Designing a minibinder against a DUF559 domain-containing protein

A tryptophan on one of the target's helices offers a binder a broad aromatic face, with aliphatic and charged side chains nearby. The target is a DUF559 domain-containing protein from Actinomycetes, possibly just one domain of it, and the binder has 93 residues. All structures and binding effects here are computed, not measured, and may be mistaken.

Target sequence: MDIVTLIARRGGVIRSSEVIEHGHSAYRIARAVSDGRVLRPQRGWLALPGADSDLVGAATHGVLLSCVTQADRIGLWVPKRASEHHVAARHPHTRVVLPRCTVHWAKPLVPREPGRLEDPIENVLALVAVCQPREDALVMWESALNRKLVDALSLEQLPLGTRARALLADCTPFADSGLETIVRDRYSWLGIPVRVQVPLFGRRVDLLFGERLVVQIDGRTHVGAQRDRDNAHDAVLLHHGYEVIRVSYEQVVYRWEEVHALIIGAIARGRHLARAR

Starting binder: SEQIRYFARLLRRYLRRQRRPGRPPPEYPITFEDLLLLAEPLFEESEDDPEVQRELMRFLRRLYRVDRRAYRRFMRRRSVSRRFQRFLREAMR

Structure prediction before any mutation:
Amino acid sequence: MDIVTLIARRGGVIRSSEVIEHGHSAYRIARAVSDGRVLRPQRGWLALPGADSDLVGAATHGVLLSCVTQADRIGLWVPKRASEHHVAARHPHTRVVLPRCTVHWAKPLVPREPGRLEDPIENVLALVAVCQPREDALVMWESALNRKLVDALSLEQLPLGTRARALLADCTPFADSGLETIVRDRYSWLGIPVRVQVPLFGRRVDLLFGERLVVQIDGRTHVGAQRDRDNAHDAVLLHHGYEVIRVSYEQVVYRWEEVHALIIGAIARGRHLARAR
Amino acid sequence: SEQIRYFARLLRRYLRRQRRPGRPPPEYPITFEDLLLLAEPLFEESEDDPEVQRELMRFLRRLYRVDRRAYRRFMRRRSVSRRFQRFLREAMR
Repeated sequence: MDIVTLIARRGGVIRSSEVIEHGHSAYRIARAVSDGRVLRPQRGWLALPGADSDLVGAATHGVLLSCVTQADRIGLWVPKRASEHHVAARHPHTRVVLPRCTVHWAKPLVPREPGRLEDPIENVLALVAVCQPREDALVMWESALNRKLVDALSLEQLPLGTRARALLADCTPFADSGLETIVRDRYSWLGIPVRVQVPLFGRRVDLLFGERLVVQIDGRTHVGAQRDRDNAHDAVLLHHGYEVIRVSYEQVVYRWEEVHALIIGAIARGRHLARAR
Repeated sequence: SEQIRYFARLLRRYLRRQRRPGRPPPEYPITFEDLLLLAEPLFEESEDDPEVQRELMRFLRRLYRVDRRAYRRFMRRRSVSRRFQRFLREAMR
């Protein structure tokens, strides 16, 4: 296996020592670098041209991608994206100066392998718990559990801090996206029943306020046949006397005032109540 | 109507909390602005009912006395209709 293929299989960034362990001499490495086929962003690291800039940056600065940055990279539900990268120093006393990043020096819950640039999920969740707002952290923790990237029993066995332990206790293992949970909790003051994941006419609706006010939250991708099926189900709901508010992920996370105005307006007009007759 | 009675219940809950806030607040407490958001559709749907409008004006007057700063923030919102703003100003006289 040639050097370029080996590095590509490792995601485009690899330790030099790992390349040597796969049977390539220091001479072959030096030649690949001088030929421009491979880059050396930092001593001990090799990268392909065009490799993921996050991984290259982590290798260059001797850090791991972690916290909300790594949560987003691995596909956890991240309600509000960070304005800057979050990284972890490999050891608690390592001097790292990165003024455009948030650097975490906390002791890891699980060991970090020397050749890896992405923090294990357990360490990611621990940092999220203390760094991010409670609501956002809860969503990321529930996302990790629902995707089976980690399980609750395994997390309970770790030396979790107070915030992380409280989050674990509050996780709802049956929530599909976490946004339904956030929306329901935000309206607890109404004194109106708010149910989530309610089966109506052959499909589940995301939220049901009272008797007939349905709120549907579109995922980040809402295309093609899925859109057609959703529109057909909305029409069935309307035919049976339900009120339907359909909002996007972006509205709930970034433009909550729009969602709030729609829901409160519908409630003020009694759209959640059973019809007279 | 059932909608104005519901509004009145929420208003009473809000006013009780304002007078004696010694307990920790609920995680998502009703706000002054939430009450005004609930009131705007009630105002618009009560156009033909002077009794409901008088009751709503009385409730809004009580609300204004509690937090004039929040009232002024609400009046600066672009989403508030001019008809409702005029109604609110009349309530405050």

That tryptophan is Trp189. Every residue numbered above 100 belongs to the target, and the others to the binder, which meets the target through its first two helices and the loop between them. Each mutant carries one swap and is compared with the incumbent, the best design so far.

With I30W, computed binding goes down. Ile30, in the binder's loop, rests against Trp189. A second tryptophan might in principle stack there, but the mutant cannot be placed on the target with confidence, perhaps because the ring is too bulky.

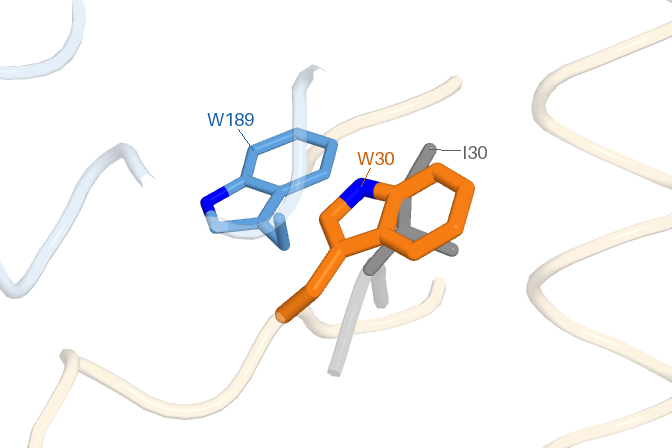
I30W beside the target's Trp189, with the old side chain in gray, the new one in orange and target residues in blue. Here and below, any dashes link polar atoms that lie close in one sampled model; the text goes by what most predictions agree on, which may be fewer bonds.

I30F is predicted to impair binding. Phenylalanine is hydrophobic like isoleucine and smaller than tryptophan, yet the contact with Trp189 again gives way to an uncertain arrangement. Hydrophobicity alone seems insufficient here.

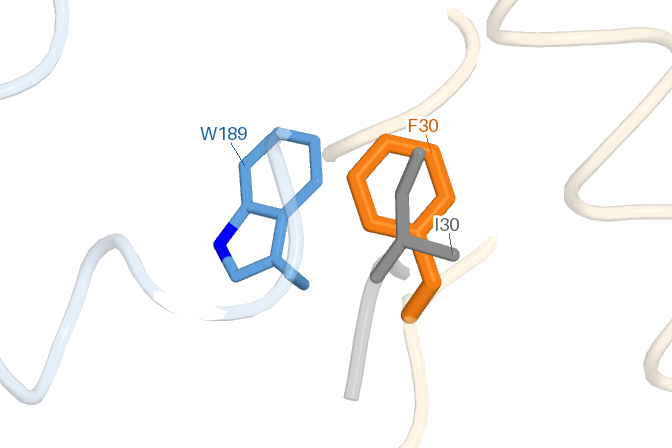
I30F near the target's Trp189, with the mutant laid onto the incumbent's pose.

Predicted affinity decreases with L37Y. Leu37, in the second helix, only grazes His260 and Ile264. Tyrosine could reach further, but no dependable model of the complex emerges, so a light contact need not mean room for a ring.

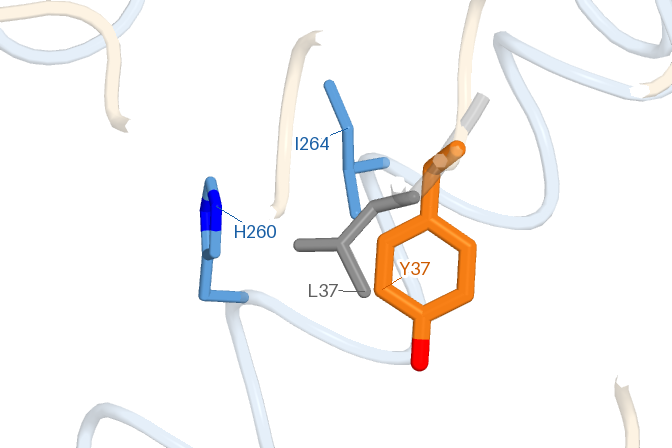
L37Y with the target's His260 and Ile264.

The swap D34E sends computed binding down. Asp34, in the second helix, lies against Trp189 and hydrogen-bonds to His260. Glutamate keeps the charge but adds a methylene, which may misplace the carboxylate; the mutant's position on the target is unresolved.

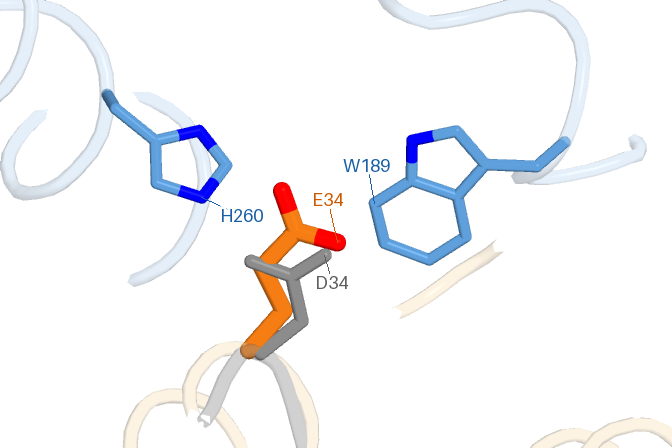
D34E overlaid on the incumbent's pose, with the target's Trp189 and His260.

Y6V decreases predicted affinity. Tyr6, in the first helix, hydrogen-bonds to the backbone of Leu190 and leans on Ile192. Valine has neither the reach nor a hydroxyl, a plausible cause, though the resulting model is too uncertain to read.

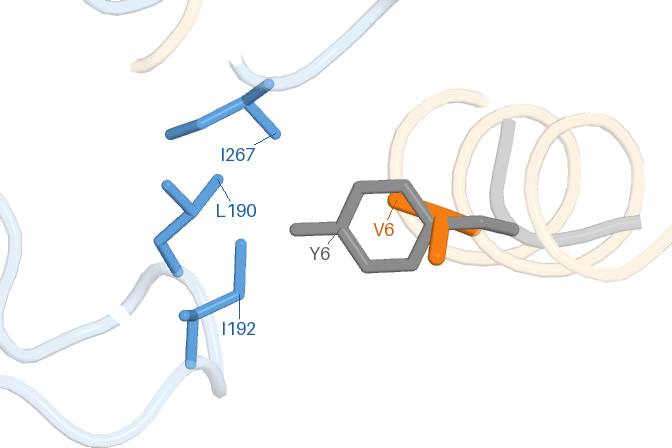
Y6V with the target's Leu190, Ile192 and Ile267.

For P41Y, computed binding goes down. Pro41, in the second helix, sits against Ala268 and Arg269. Alanine's tiny side chain permits a close approach that tyrosine may obstruct, and the mutant finds no convincing fit.

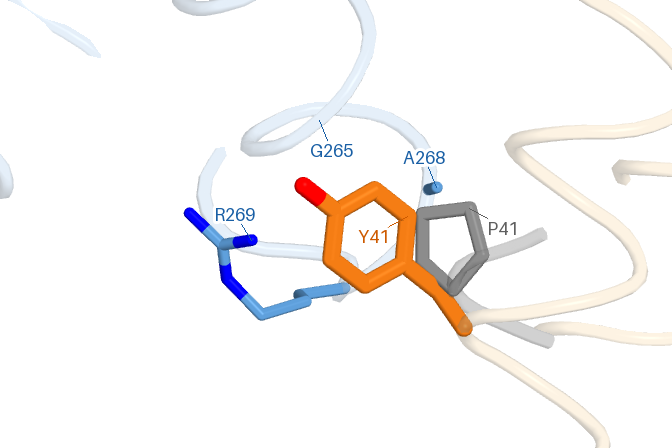
P41Y with the target's Gly265, Ala268 and Arg269.

P41W is predicted to impair binding too. Where proline meets Ala268 and Arg269, tryptophan yields no trustworthy contacts. Together the two mutants suggest that this spot needs a compact residue, or proline's particular backbone shape.

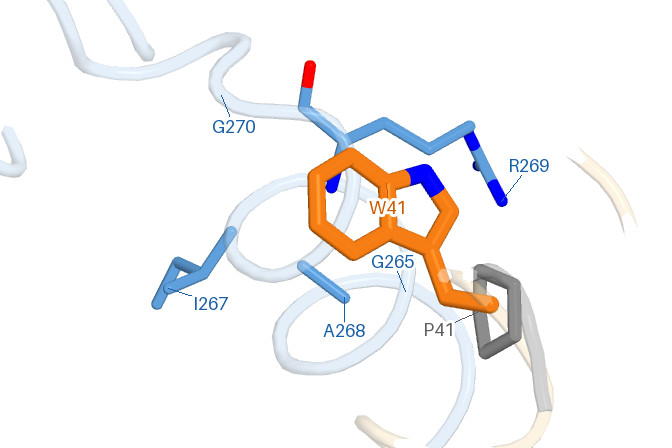
P41W superimposed on the incumbent's pose, near the target's Ala268, Arg269 and Gly270.

With Y6E, predicted affinity decreases, and the binder's placement is doubtful. Glutamate is polar, but its charged carboxylate cannot donate a hydrogen bond as the Tyr6 hydroxyl presumably does to Leu190, and it is a poor neighbor for Ile192.

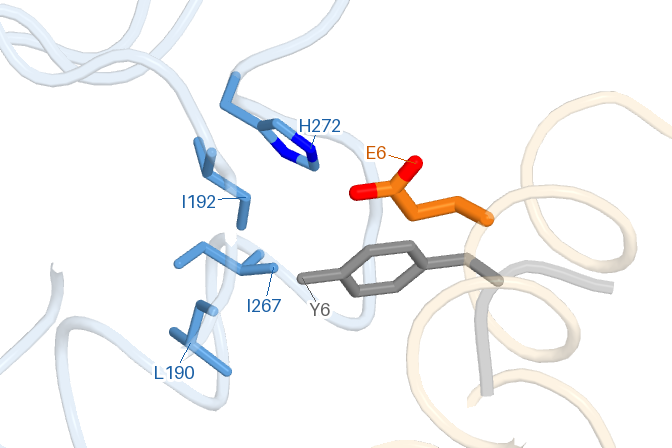
Y6E with the target's Leu190, Ile192, Ile267 and His272.

Computed binding goes down for L38R. Leu38, in the second helix, covers Ile264 and Ala268. Burying a charge against these nonpolar residues would be costly, which may be why the arginine mutant has no reliable bound structure.

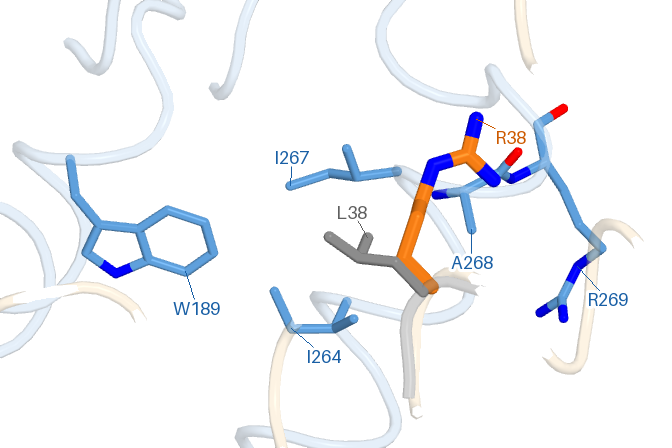
L38R laid onto the incumbent's pose, near the target's Trp189, Ile264 and Ala268.

The Q3W mutant has decreased predicted affinity. Gln3, early in the first helix, lies along Arg269 and Gly270, where a target helix ends. A rigid indole may suit this exposed backbone less well than a slim amide, but the model is too unsure to show it.

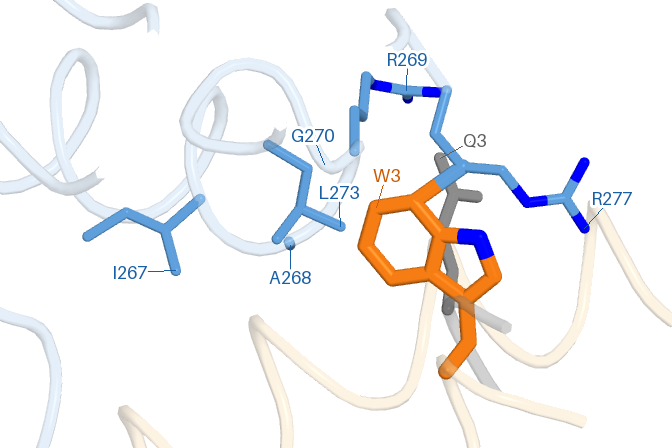
Q3W with the target's Ala268, Arg269, Gly270 and Leu273.

I30Y is predicted to impair binding. Like the other aromatics, tyrosine trades isoleucine's contact with Trp189 for an ill-defined complex, strengthening the inference that rings are too large here. The starting design is still the incumbent.

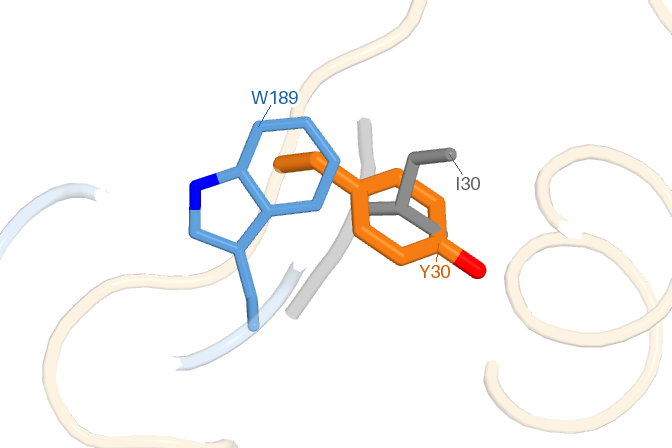
I30Y next to the target's Trp189.

With E2R, computed binding goes up sharply. Glu2, at the start of the first helix, hardly reaches Leu273, whereas arginine settles against it. Its longer chain probably supplies nonpolar surface while leaving the charge exposed to water. The charge reversal may also matter, since this modest contact hardly explains so large a gain. The mutant becomes the incumbent.

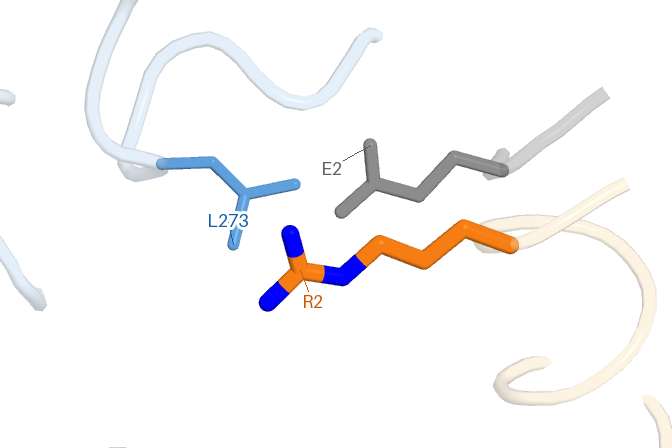
E2R with the target's Leu273.

Y28N, added to it, increases predicted affinity. In the binder's loop, Tyr28 hydrogen-bonds to Glu135 and lies against that residue, Asp185 and Arg186. Asparagine gives up Glu135, stays against Arg186, and hydrogen-bonds to both the side chain and backbone of Asp185. A short amide apparently suits this charged patch better than a large ring. Elsewhere, Gln3 gains contact with Ala268. The swap is kept.

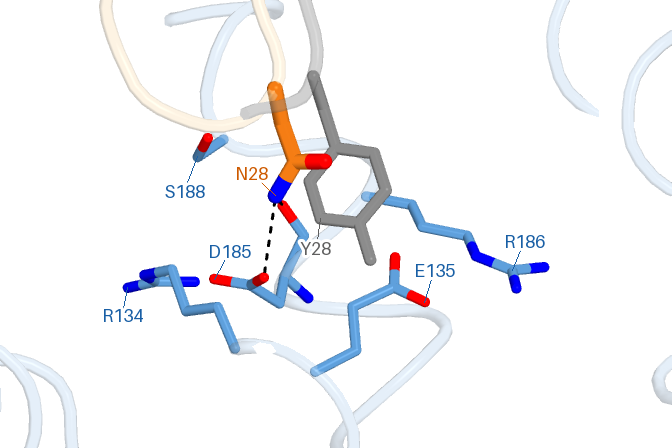
Y28N with the target's Glu135, Asp185 and Arg186.

D34E, now in the background of Arg2 and Asn28, is predicted to impair binding severely. Aspartate still touches Trp189 and bonds to His260, while glutamate once more leaves the complex in doubt. The repeat suggests that side-chain length matters here as well as charge.

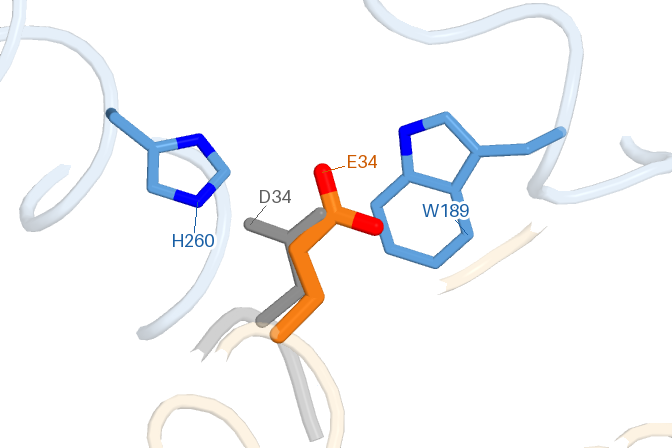
D34E with the target's Trp189 and His260.

For L38M, computed binding goes up. In the incumbent, Leu38 touches Trp189, Ile264 and Ala268, and methionine has the same partners, so the contacts do not explain the gain. Its flexible, unbranched chain may fit more snugly while remaining nonpolar, unlike arginine. Met38 is carried forward.

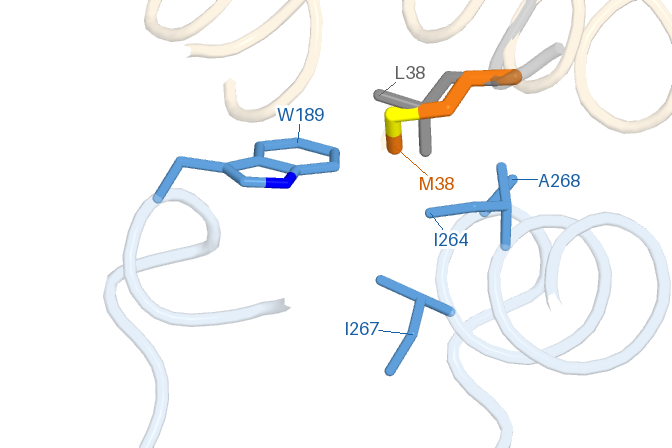
L38M with the target's Trp189, Ile264 and Ala268.

Y6F decreases predicted affinity. Phenylalanine makes nonpolar contact with Ile192 and Ile267, but without the hydroxyl it loses the hydrogen bond to the Leu190 backbone. Read alongside valine and glutamate, this points to the value of a donor held at tyrosine's reach. Tyr6 stays.

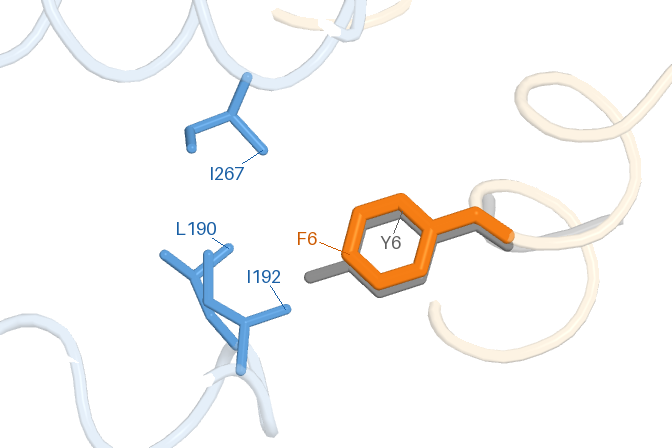
Y6F with the target's Leu190, Ile192 and Ile267.

I30V is predicted to improve binding. Valine keeps isoleucine's contact with Trp189 and its branched shape while shedding one carbon. No new partner accounts for the gain, but a tight space would fit both this result and the three aromatic mutants. Val30 joins the incumbent.

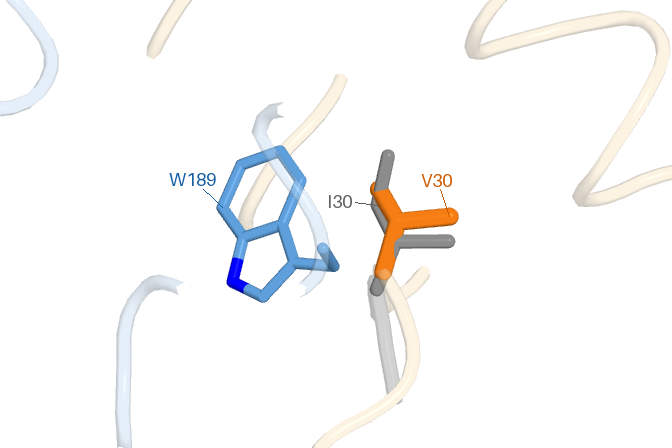
I30V against the target's Trp189.

The best design overall thus combines E2R, Y28N, L38M and I30V. Its predicted affinity is far higher than that of the start, and its interface is modelled with confidence.

Final binder: SRQIRYFARLLRRYLRRQRRPGRPPPENPVTFEDLLLMAEPLFEESEDDPEVQRELMRFLRRLYRVDRRAYRRFMRRRSVSRRFQRFLREAMR

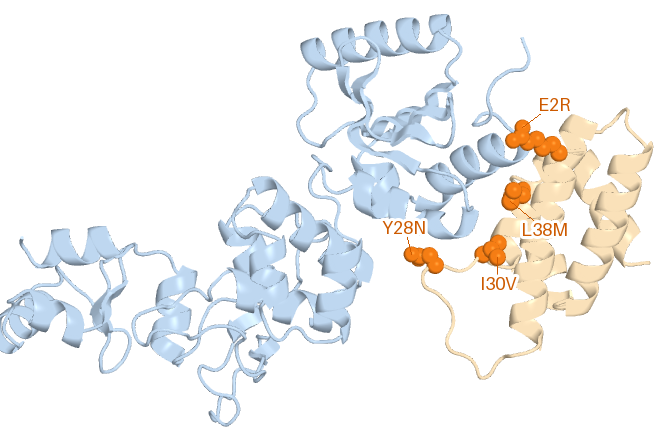
The final complex, with the target in pale blue, the binder in pale orange and the side chains that differ from the start as orange spheres.

The predictions favor a binder that surrounds the target's Trp189 with modestly sized side chains. Valine is preferred at position 30, and aspartate at 34, where it also bonds to His260. Leu10 touches the tryptophan and Arg13 bonds to its backbone, though neither was varied. Position 6 favors tyrosine, for its hydrogen bond to the Leu190 backbone, and position 38 a flexible nonpolar methionine over Ile264 and Ala268.

Around this center, the models favor arginine at position 2 against Leu273, asparagine at 28 against Asp185 and Arg186, and proline at 41 beside Ala268 and Arg269. Gln3 bonds to the backbone of Ile267 and Ala268 in the final model, and the untested Glu44 and Glu45 form salt bridges with Arg269. The predictions argue against the aromatic swaps tried at 3, 30, 37 and 41, arginine at 38, a longer acid at 34, and giving up the tyrosine hydroxyl at 6.